# A nanobody against the Abi family protein of Listeria booriae

The target was an Abi family protein from Listeria booriae: MGSYTKPVLTYHDQAKLLEERGMLFENIEEAASFLKNVSYYRFSGYFFNFYEKGKIDVFSKGVSFERIKNIYLFDEELRILIFALLENIEVTYRARISHIHASKCGPLAYLRRENFEDGMKYDKWFSNFQKLIERGLRNKEGYVAHFVRKYDSVFPIWAALEMSDFTCLSMFYANLTGDLQTKISNNTCGVSRKYLKNWLLVCSVTRNCCAHNASYMVER

The starting nanobody, numbered sequentially, was: QVQLQESGGGLVQAGGSLRLSCAASGSISKLLAMDWDRQAPGKQRELVATITRGGYPYYADSVKGRFTISRDNAKNTVYLQMNSLKPEDTAVYYCNAVVMGKGNILDHYWGQGTQVTVSS

Predicted complex (target, then binder):
Amino acid sequence: MGSYTKPVLTYHDQAKLLEERGMLFENIEEAASFLKNVSYYRFSGYFFNFYEKGKIDVFSKGVSFERIKNIYLFDEELRILIFALLENIEVTYRARISHIHASKCGPLAYLRRENFEDGMKYDKWFSNFQKLIERGLRNKEGYVAHFVRKYDSVFPIWAALEMSDFTCLSMFYANLTGDLQTKISNNTCGVSRKYLKNWLLVCSVTRNCCAHNASYMVER
Amino acid sequence: QVQLQESGGGLVQAGGSLRLSCAASGSISKLLAMDWDRQAPGKQRELVATITRGGYPYYADSVKGRFTISRDNAKNTVYLQMNSLKPEDTAVYYCNAVVMGKGNILDHYWGQGTQVTVSS
Repeated sequence: MGSYTKPVLTYHDQAKLLEERGMLFENIEEAASFLKNVSYYRFSGYFFNFYEKGKIDVFSKGVSFERIKNIYLFDEELRILIFALLENIEVTYRARISHIHASKCGPLAYLRRENFEDGMKYDKWFSNFQKLIERGLRNKEGYVAHFVRKYDSVFPIWAALEMSDFTCLSMFYANLTGDLQTKISNNTCGVSRKYLKNWLLVCSVTRNCCAHNASYMVER
Repeated sequence: QVQLQESGGGLVQAGGSLRLSCAASGSISKLLAMDWDRQAPGKQRELVATITRGGYPYYADSVKGRFTISRDNAKNTVYLQMNSLKPEDTAVYYCNAVVMGKGNILDHYWGQGTQVTVSS
């Protein structure tokens, strides 16, 4: 006996509910199949702009399931493309930041708070990094356990940044000395260190939005 | 709290050798690494060598091949063997320890320093 007692609508019943609310269907059986694969809750996130002004839960004249489906599919493709581009950026800058830091300061220099611009930001970054390690161990992520065992939890910078997410990577770069930031930005594409800092922050926020399945068209 | 006791500094002729010691005591169970830094008059402090709790050493380019860092786990002591000393090595040498502290924040502890003077 469960704590969830609401009747479960069939996918066809979900489509019929939308039809009762004024939505037009070219093929209601195909619509039901689509709802089976996507879910009503996820698809309904695209309904807001199609409701009749001044009415509750009534679709505007001429609104079809297929029109909203096309918008959903376009948004899905856009999100996938943006996520792939952001992943490429993450991999590239993770490699460049770790290489330049290790080459100029040594593989363990990141363990010294004094090597960073702001000690409080360093402490926050390091604390977040440790939480990611704890989560990786809790979730049985083999590469985290491997690095913990291999380095006795005293990681060289390339292992530390490999275990960091994009947010931690952005925070790390933002708190490097101006000289190191400049060396990294010049080695990348000749942009200023301040531009690269802001760019990495924007990318990390956008990636988190895409990773949480937030509708890209709703964020406007 | 971690206390660091440095010893072994002194005056030595160019080409000679010295061995610095740094004994760590107190709350050292979470010790991650120990370093030797040096600071010459009018210059910035610089890293000389580091050793992890696993025994993996790292050296600044200026001392590679001449200096050796090592540790004795039984005594909780780190050593810096300095060979082929040059007048340019004249500085106050500081031991420091990196320790995992409360709340996943690194704590850094410094010794008082020991003077090394290399005469020409």

All structures and outcomes described here were computed rather than measured.

## CDR3 and its base

The first mutant carried I105Y in the binder's CDR3, where Ile105 had rested against target Asp123. Predicted affinity fell sharply relative to the starting design, which remained the template, the best design so far. No reliable pose emerged, possibly because the larger aromatic ring did not fit.

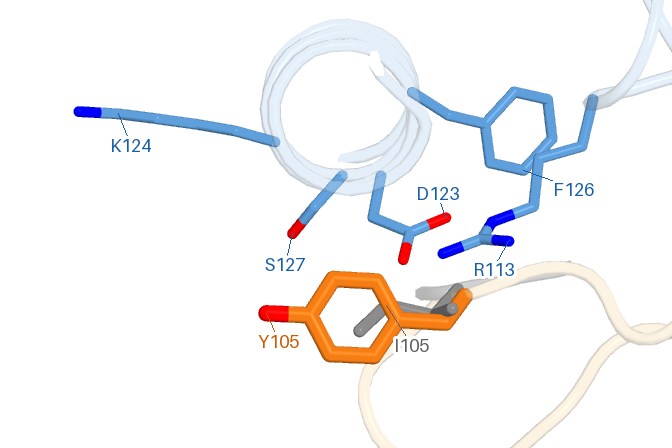
I105Y near target Asp123, Phe126 and Ser127, with the old side chain gray, the new one orange and target residues blue. Dashes in these pictures mark polar contacts in a single prediction; some don't hold up in repeat predictions, and the text doesn't count them.

N96W and V98L enlarged two binder residues: Asn96, which had no stable contact, and Val98, which grazed target Leu111. The pair badly hurt predicted binding and left the binder's placement uncertain. Crowding at the base of CDR3 was plausible, though neither substitution could be singled out.

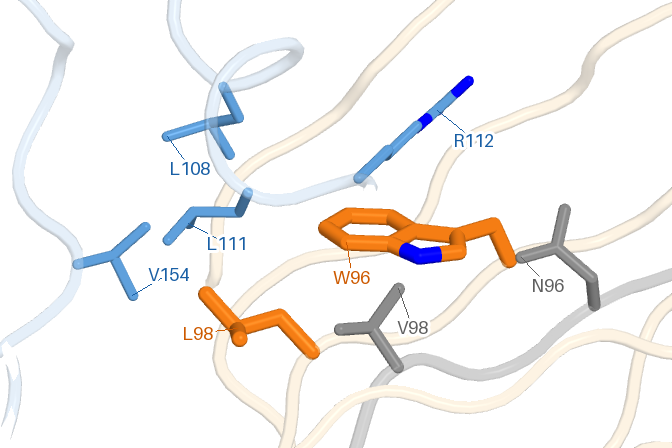
N96W and V98L near target Leu108, Leu111 and Arg112.

## The loops facing target Gly106 to Glu134

Y58F came with N104H. Binder Tyr58 had lain against target Gly106 and Pro107, while Asn104 had touched target Ser127 and Gln130 and hydrogen-bonded to Glu134. The mutant was predicted to bind much less readily. Both new residues kept those contacts, but binder Gly103 lost its backbone hydrogen bond to target Ser127, a small change that hardly explained so large a drop.

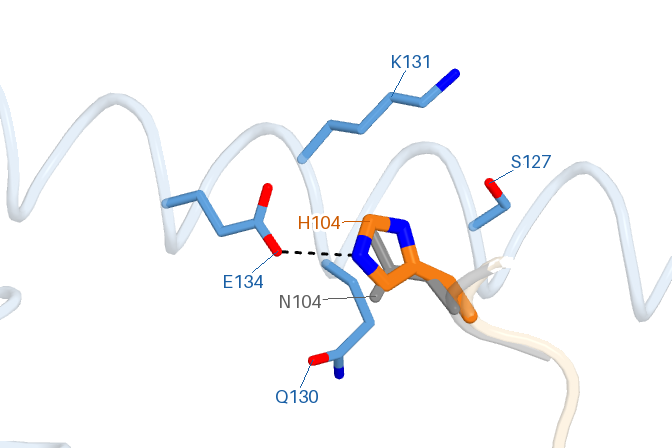
N104H beside target Ser127, Gln130 and Glu134.

I28L and L106P changed binder Ile28, which had no lasting contact, and Leu106, which sat against target Leu111, Tyr122 and Phe126. Computed affinity increased, and this mutant became the template. Pro106 retained target Leu111 and Phe126, binder Ile105 gained target Tyr122 and Phe126, and binder Val98 settled against target Leu111, although a few contacts elsewhere lapsed. Proline restricts the backbone and may have held CDR3 in a favorable shape, but this mutant could not separate the two substitutions.

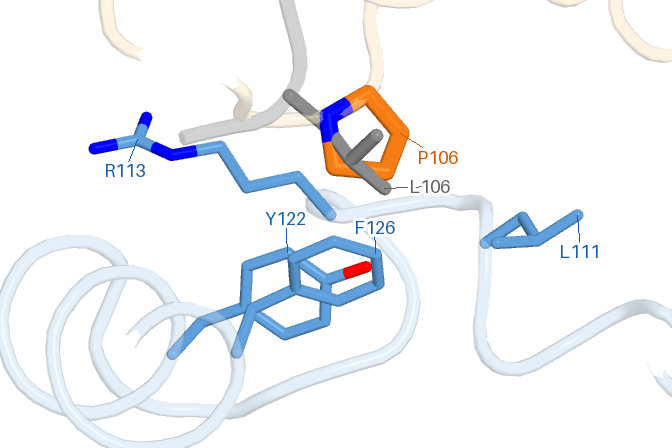
L106P beside target Leu111, Tyr122 and Phe126.

## Around target Leu111 and Lys150 to Val154

T52I was paired with N96T. Binder Thr52 had contacted target Val154, and Asn96 had brushed target Arg112. The pair left predicted binding about the same, so the template stood. Ile52 met target Tyr151 instead, while binder His108 traded its hydrogen bond to the target's Leu111 backbone for bonds to Arg112 and Glu114. Gains and losses may have balanced.

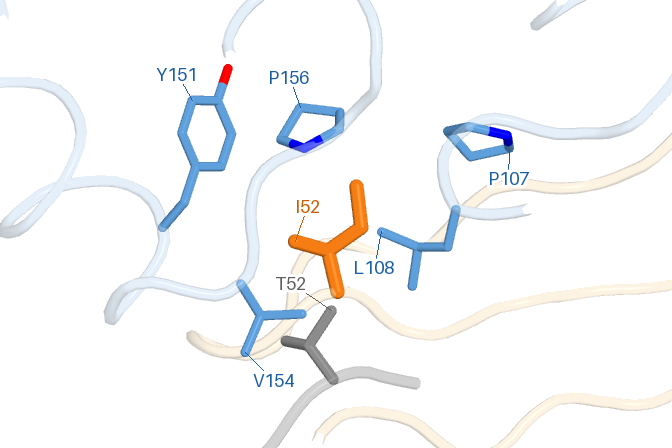
T52I among target Leu108, Tyr151 and Val154.

L32S and V98F replaced binder Leu32, which leaned on target Val154, and Val98, which leaned on target Leu111. The mutant was expected to bind far less readily, and no dependable pose was found. Serine may have given up a hydrophobic contact, phenylalanine may have been too bulky, or both.

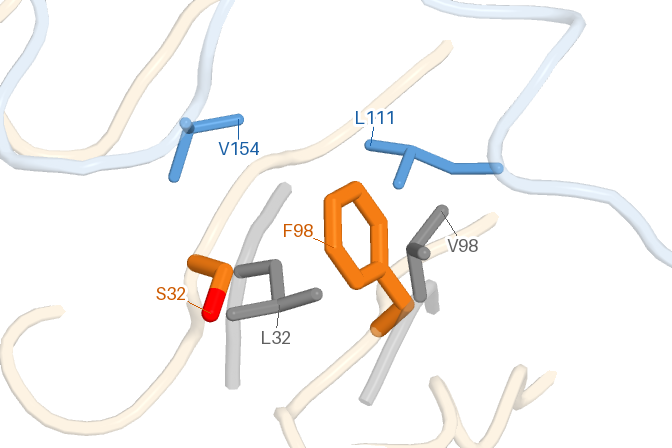
V98F and L32S with target Leu111 and Val154.

T52I was then made alone, again replacing the threonine beside target Val154. Predicted affinity dropped far below the template's, with no trustworthy placement. Its earlier partner, N96T, had apparently offset the cost of isoleucine, though the contacts did not show how.

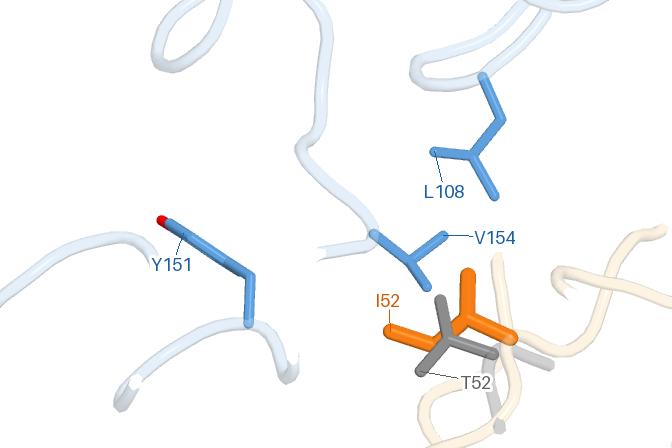
T52I near target Leu108, Tyr151 and Val154.

Y56D and P106F altered binder Tyr56, which lay against target Lys150 and Tyr151, and Pro106, which touched target Leu111 and Phe126. Together they severely hurt modelled binding, and the pose was unresolved. Aspartate removed an aromatic surface and phenylalanine freed the backbone while adding bulk, so either could have been responsible.

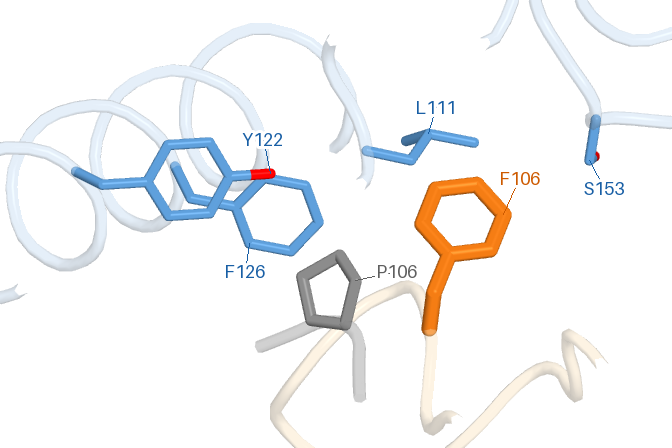
P106F beside target Leu111, Tyr122 and Phe126.

## The end of CDR2

P57T replaced a binder proline that had no persistent contact with the target. The mutant was predicted to bind more readily and became the template, carrying I28L and L106P with it. Thr57 made no persistent contact either, but binder Thr52 regained a contact with target Leu108 that the starting design had made. The benefit was probably indirect, with CDR2 settling differently once the proline was gone.

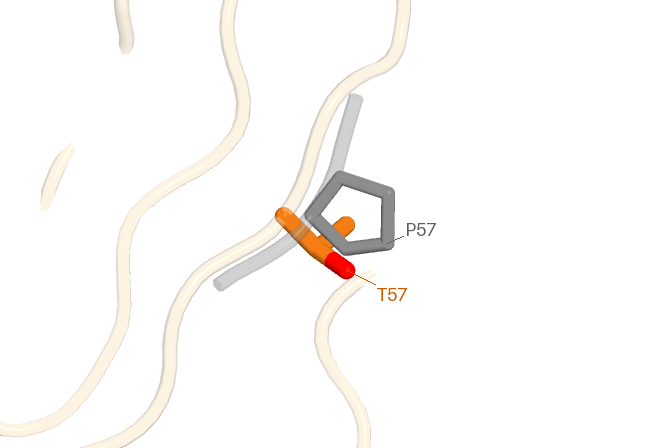
P57T, with no target residue close enough to be drawn.

Y58L and N104H changed binder Tyr58, still against target Gly106 and Pro107, and Asn104, which by now only skimmed target Phe126 and Gln130. Computed affinity decreased steeply, and the binder could not be placed reliably. Both mutants that replaced Tyr58 also carried His104, so the cost could have come from either position.

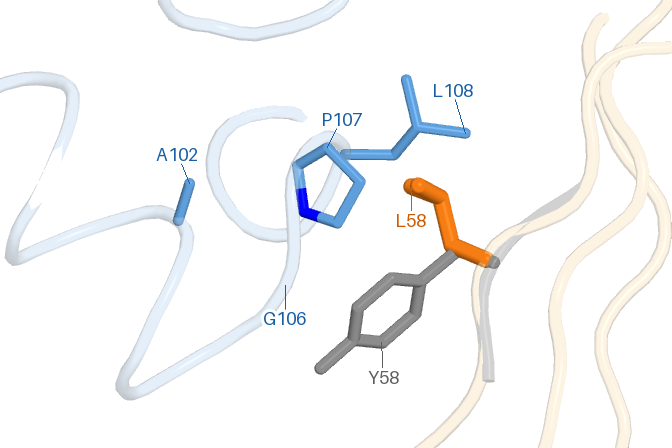
Y58L laid onto the earlier design's pose, near target Gly106, Pro107 and Leu108.

## The hydrophobic patch at target Leu111, Tyr122 and Phe126

I105L and P106L put two adjacent leucines into CDR3. Binder Ile105 had touched target Tyr122, Asp123 and Phe126, and Pro106 had covered target Leu111, Tyr122 and Phe126. The pair greatly weakened predicted binding. Leu106 kept the proline's partners, but Leu105 held only target Asp123, and binder Val98 lost its hold on target Leu111. New contacts with target Gln130 and Glu134 suggested that the loop had rearranged without making up the loss.

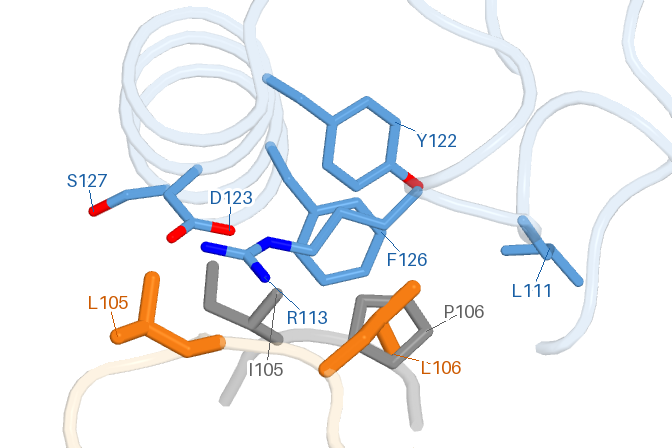
I105L and P106L with target Leu111, Tyr122, Asp123 and Phe126.

G54N accompanied P106L in the next mutant. Binder Gly54 had just reached target Asp152, while Pro106 occupied the hydrophobic patch. This mutant was expected to bind less readily than the template. Asn54 hydrogen-bonded to the backbone of target Lys150 and Tyr151, and Leu106 added a backbone hydrogen bond to target Arg113. However, binder Thr52, Val98 and Ile105 lost contact with target Leu108, Leu111 and Tyr122, respectively, which may have outweighed the new bonds.

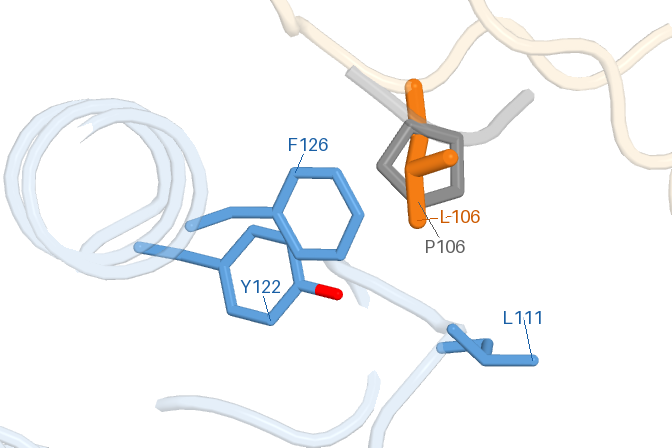
P106L against target Leu111, Tyr122 and Phe126.

P106L alone returned the proline on that patch to the original leucine. Predicted affinity fell far below the template's. Leucine touched the same target residues, yet binder Arg53, Tyr56 and Val98 lost their packing against target Val154, Lys150 and Leu111, respectively. Proline's value therefore seemed to lie in how it positioned the rest of the interface. The smaller drop in the preceding mutant also suggested that G54N had partly compensated.

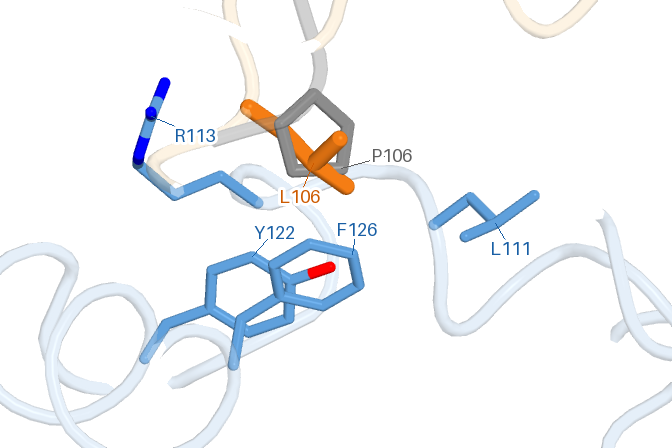
P106L with target Leu111, Arg113, Tyr122 and Phe126.

Y56I and P106F replaced binder Tyr56, beside target Lys150 and Tyr151, and the same proline on the hydrophobic patch. They did heavy damage to modelled binding, leaving no credible pose. Losing the proline could have been enough, so the effect of Ile56 remained unknown.

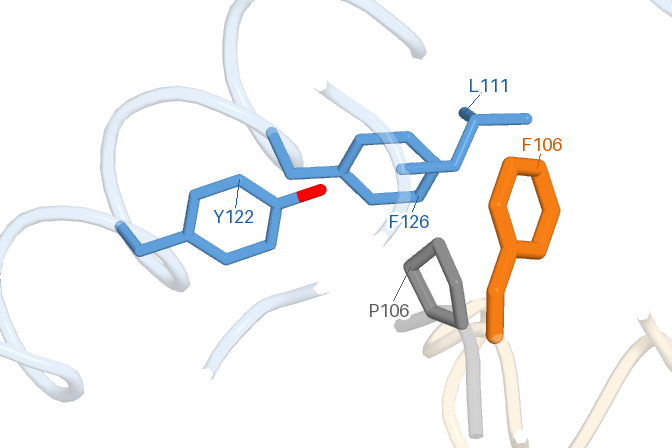
P106F near target Leu111, Tyr122 and Phe126.

## The target helix from Ser127 to Glu134

N104R was combined with H108Y. Binder Asn104 had only glancing contact with target Phe126 and Gln130, while His108 hydrogen-bonded to the target's Leu111 backbone and rested on Arg112. The mutant was predicted to bind more readily and became the template.

Arg104 stretched along target Ser127, Gln130 and Lys131 and formed a salt bridge with Glu134, despite the nearby positive charge of the lysine. Tyr108 kept the histidine's contacts and added packing against target Arg113 and a hydrogen bond to its backbone. Binder Gly103 also bonded to target Ser127 again. The longer reach of either new side chain could have contributed.

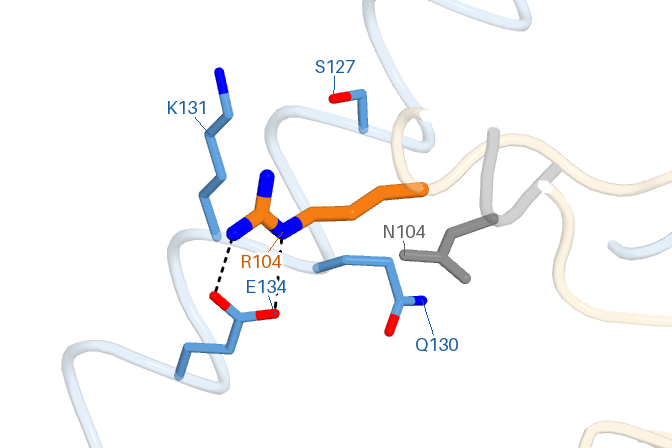
N104R beside target Ser127, Gln130, Lys131 and Glu134.

R104G removed the binder side chain that lay along this helix and paired with target Glu134. Computed affinity decreased greatly, and the template was kept. Gly104 merely grazed target Phe126, the pose shifted, and binder Arg45 lost a salt bridge to target Glu114. Arginine thus appeared to anchor the loop, although glycine's flexibility may have added to the loss.

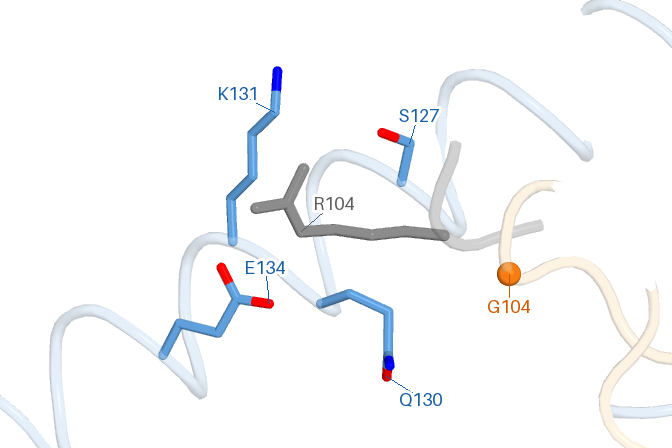
R104G beside target Ser127, Gln130, Lys131 and Glu134.

## The whole interface

The best design carried I28L, P57T, N104R, L106P and H108Y. Its interface was confidently modelled, and its predicted binding was far better than that of the starting nanobody.

Its sequence was: QVQLQESGGGLVQAGGSLRLSCAASGSLSKLLAMDWDRQAPGKQRELVATITRGGYTYYADSVKGRFTISRDNAKNTVYLQMNSLKPEDTAVYYCNAVVMGKGRIPDYYWGQGTQVTVSS

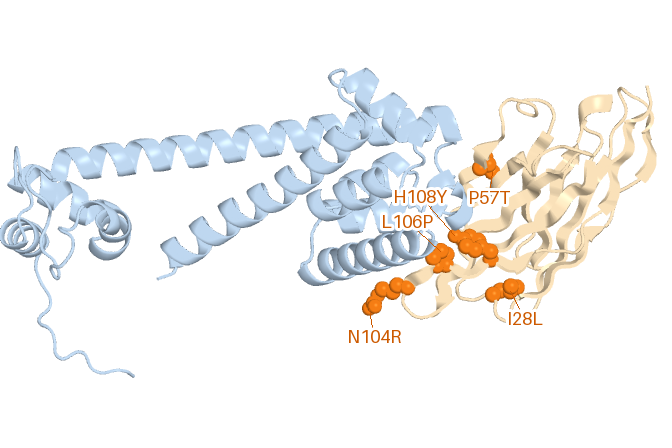
The final complex, with the target pale blue, the binder pale orange and side chains that differ from the start as orange spheres.

The predictions favored a constrained CDR3 lying across the target's hydrophobic patch and the adjoining helix. The clearest preferences, each supported by a single substitution, were for proline at binder position 106, against target Tyr122 and Phe126, and a long, positively charged arginine at 104, reaching target Glu134. Isoleucine was preferred to tyrosine at 105. Binder Tyr108 bonded to the target backbone at Leu111 and Arg113, but neither its contribution nor that of binder Leu28 was isolated.

In CDR2, the predictions favored threonine both at 52, against target Leu108 and Val154, and at 57, which made no direct contact. The best design also kept aromatic Tyr56 and Tyr58 and, outside that loop, hydrophobic Leu32, though these were only ever changed alongside other residues. Salt bridges from binder Asp35 and Asp37 to target Arg112, from binder Arg45 to target Glu114, and from binder Arg53 to target Asp152 were present but untested.

The predictions argued against replacing binder Pro106, stripping the side chain from 104 or introducing Ile52 alone, and less certainly against extra bulk at 96 and 98. Keeping or adding local contacts was not enough when packing elsewhere gave way.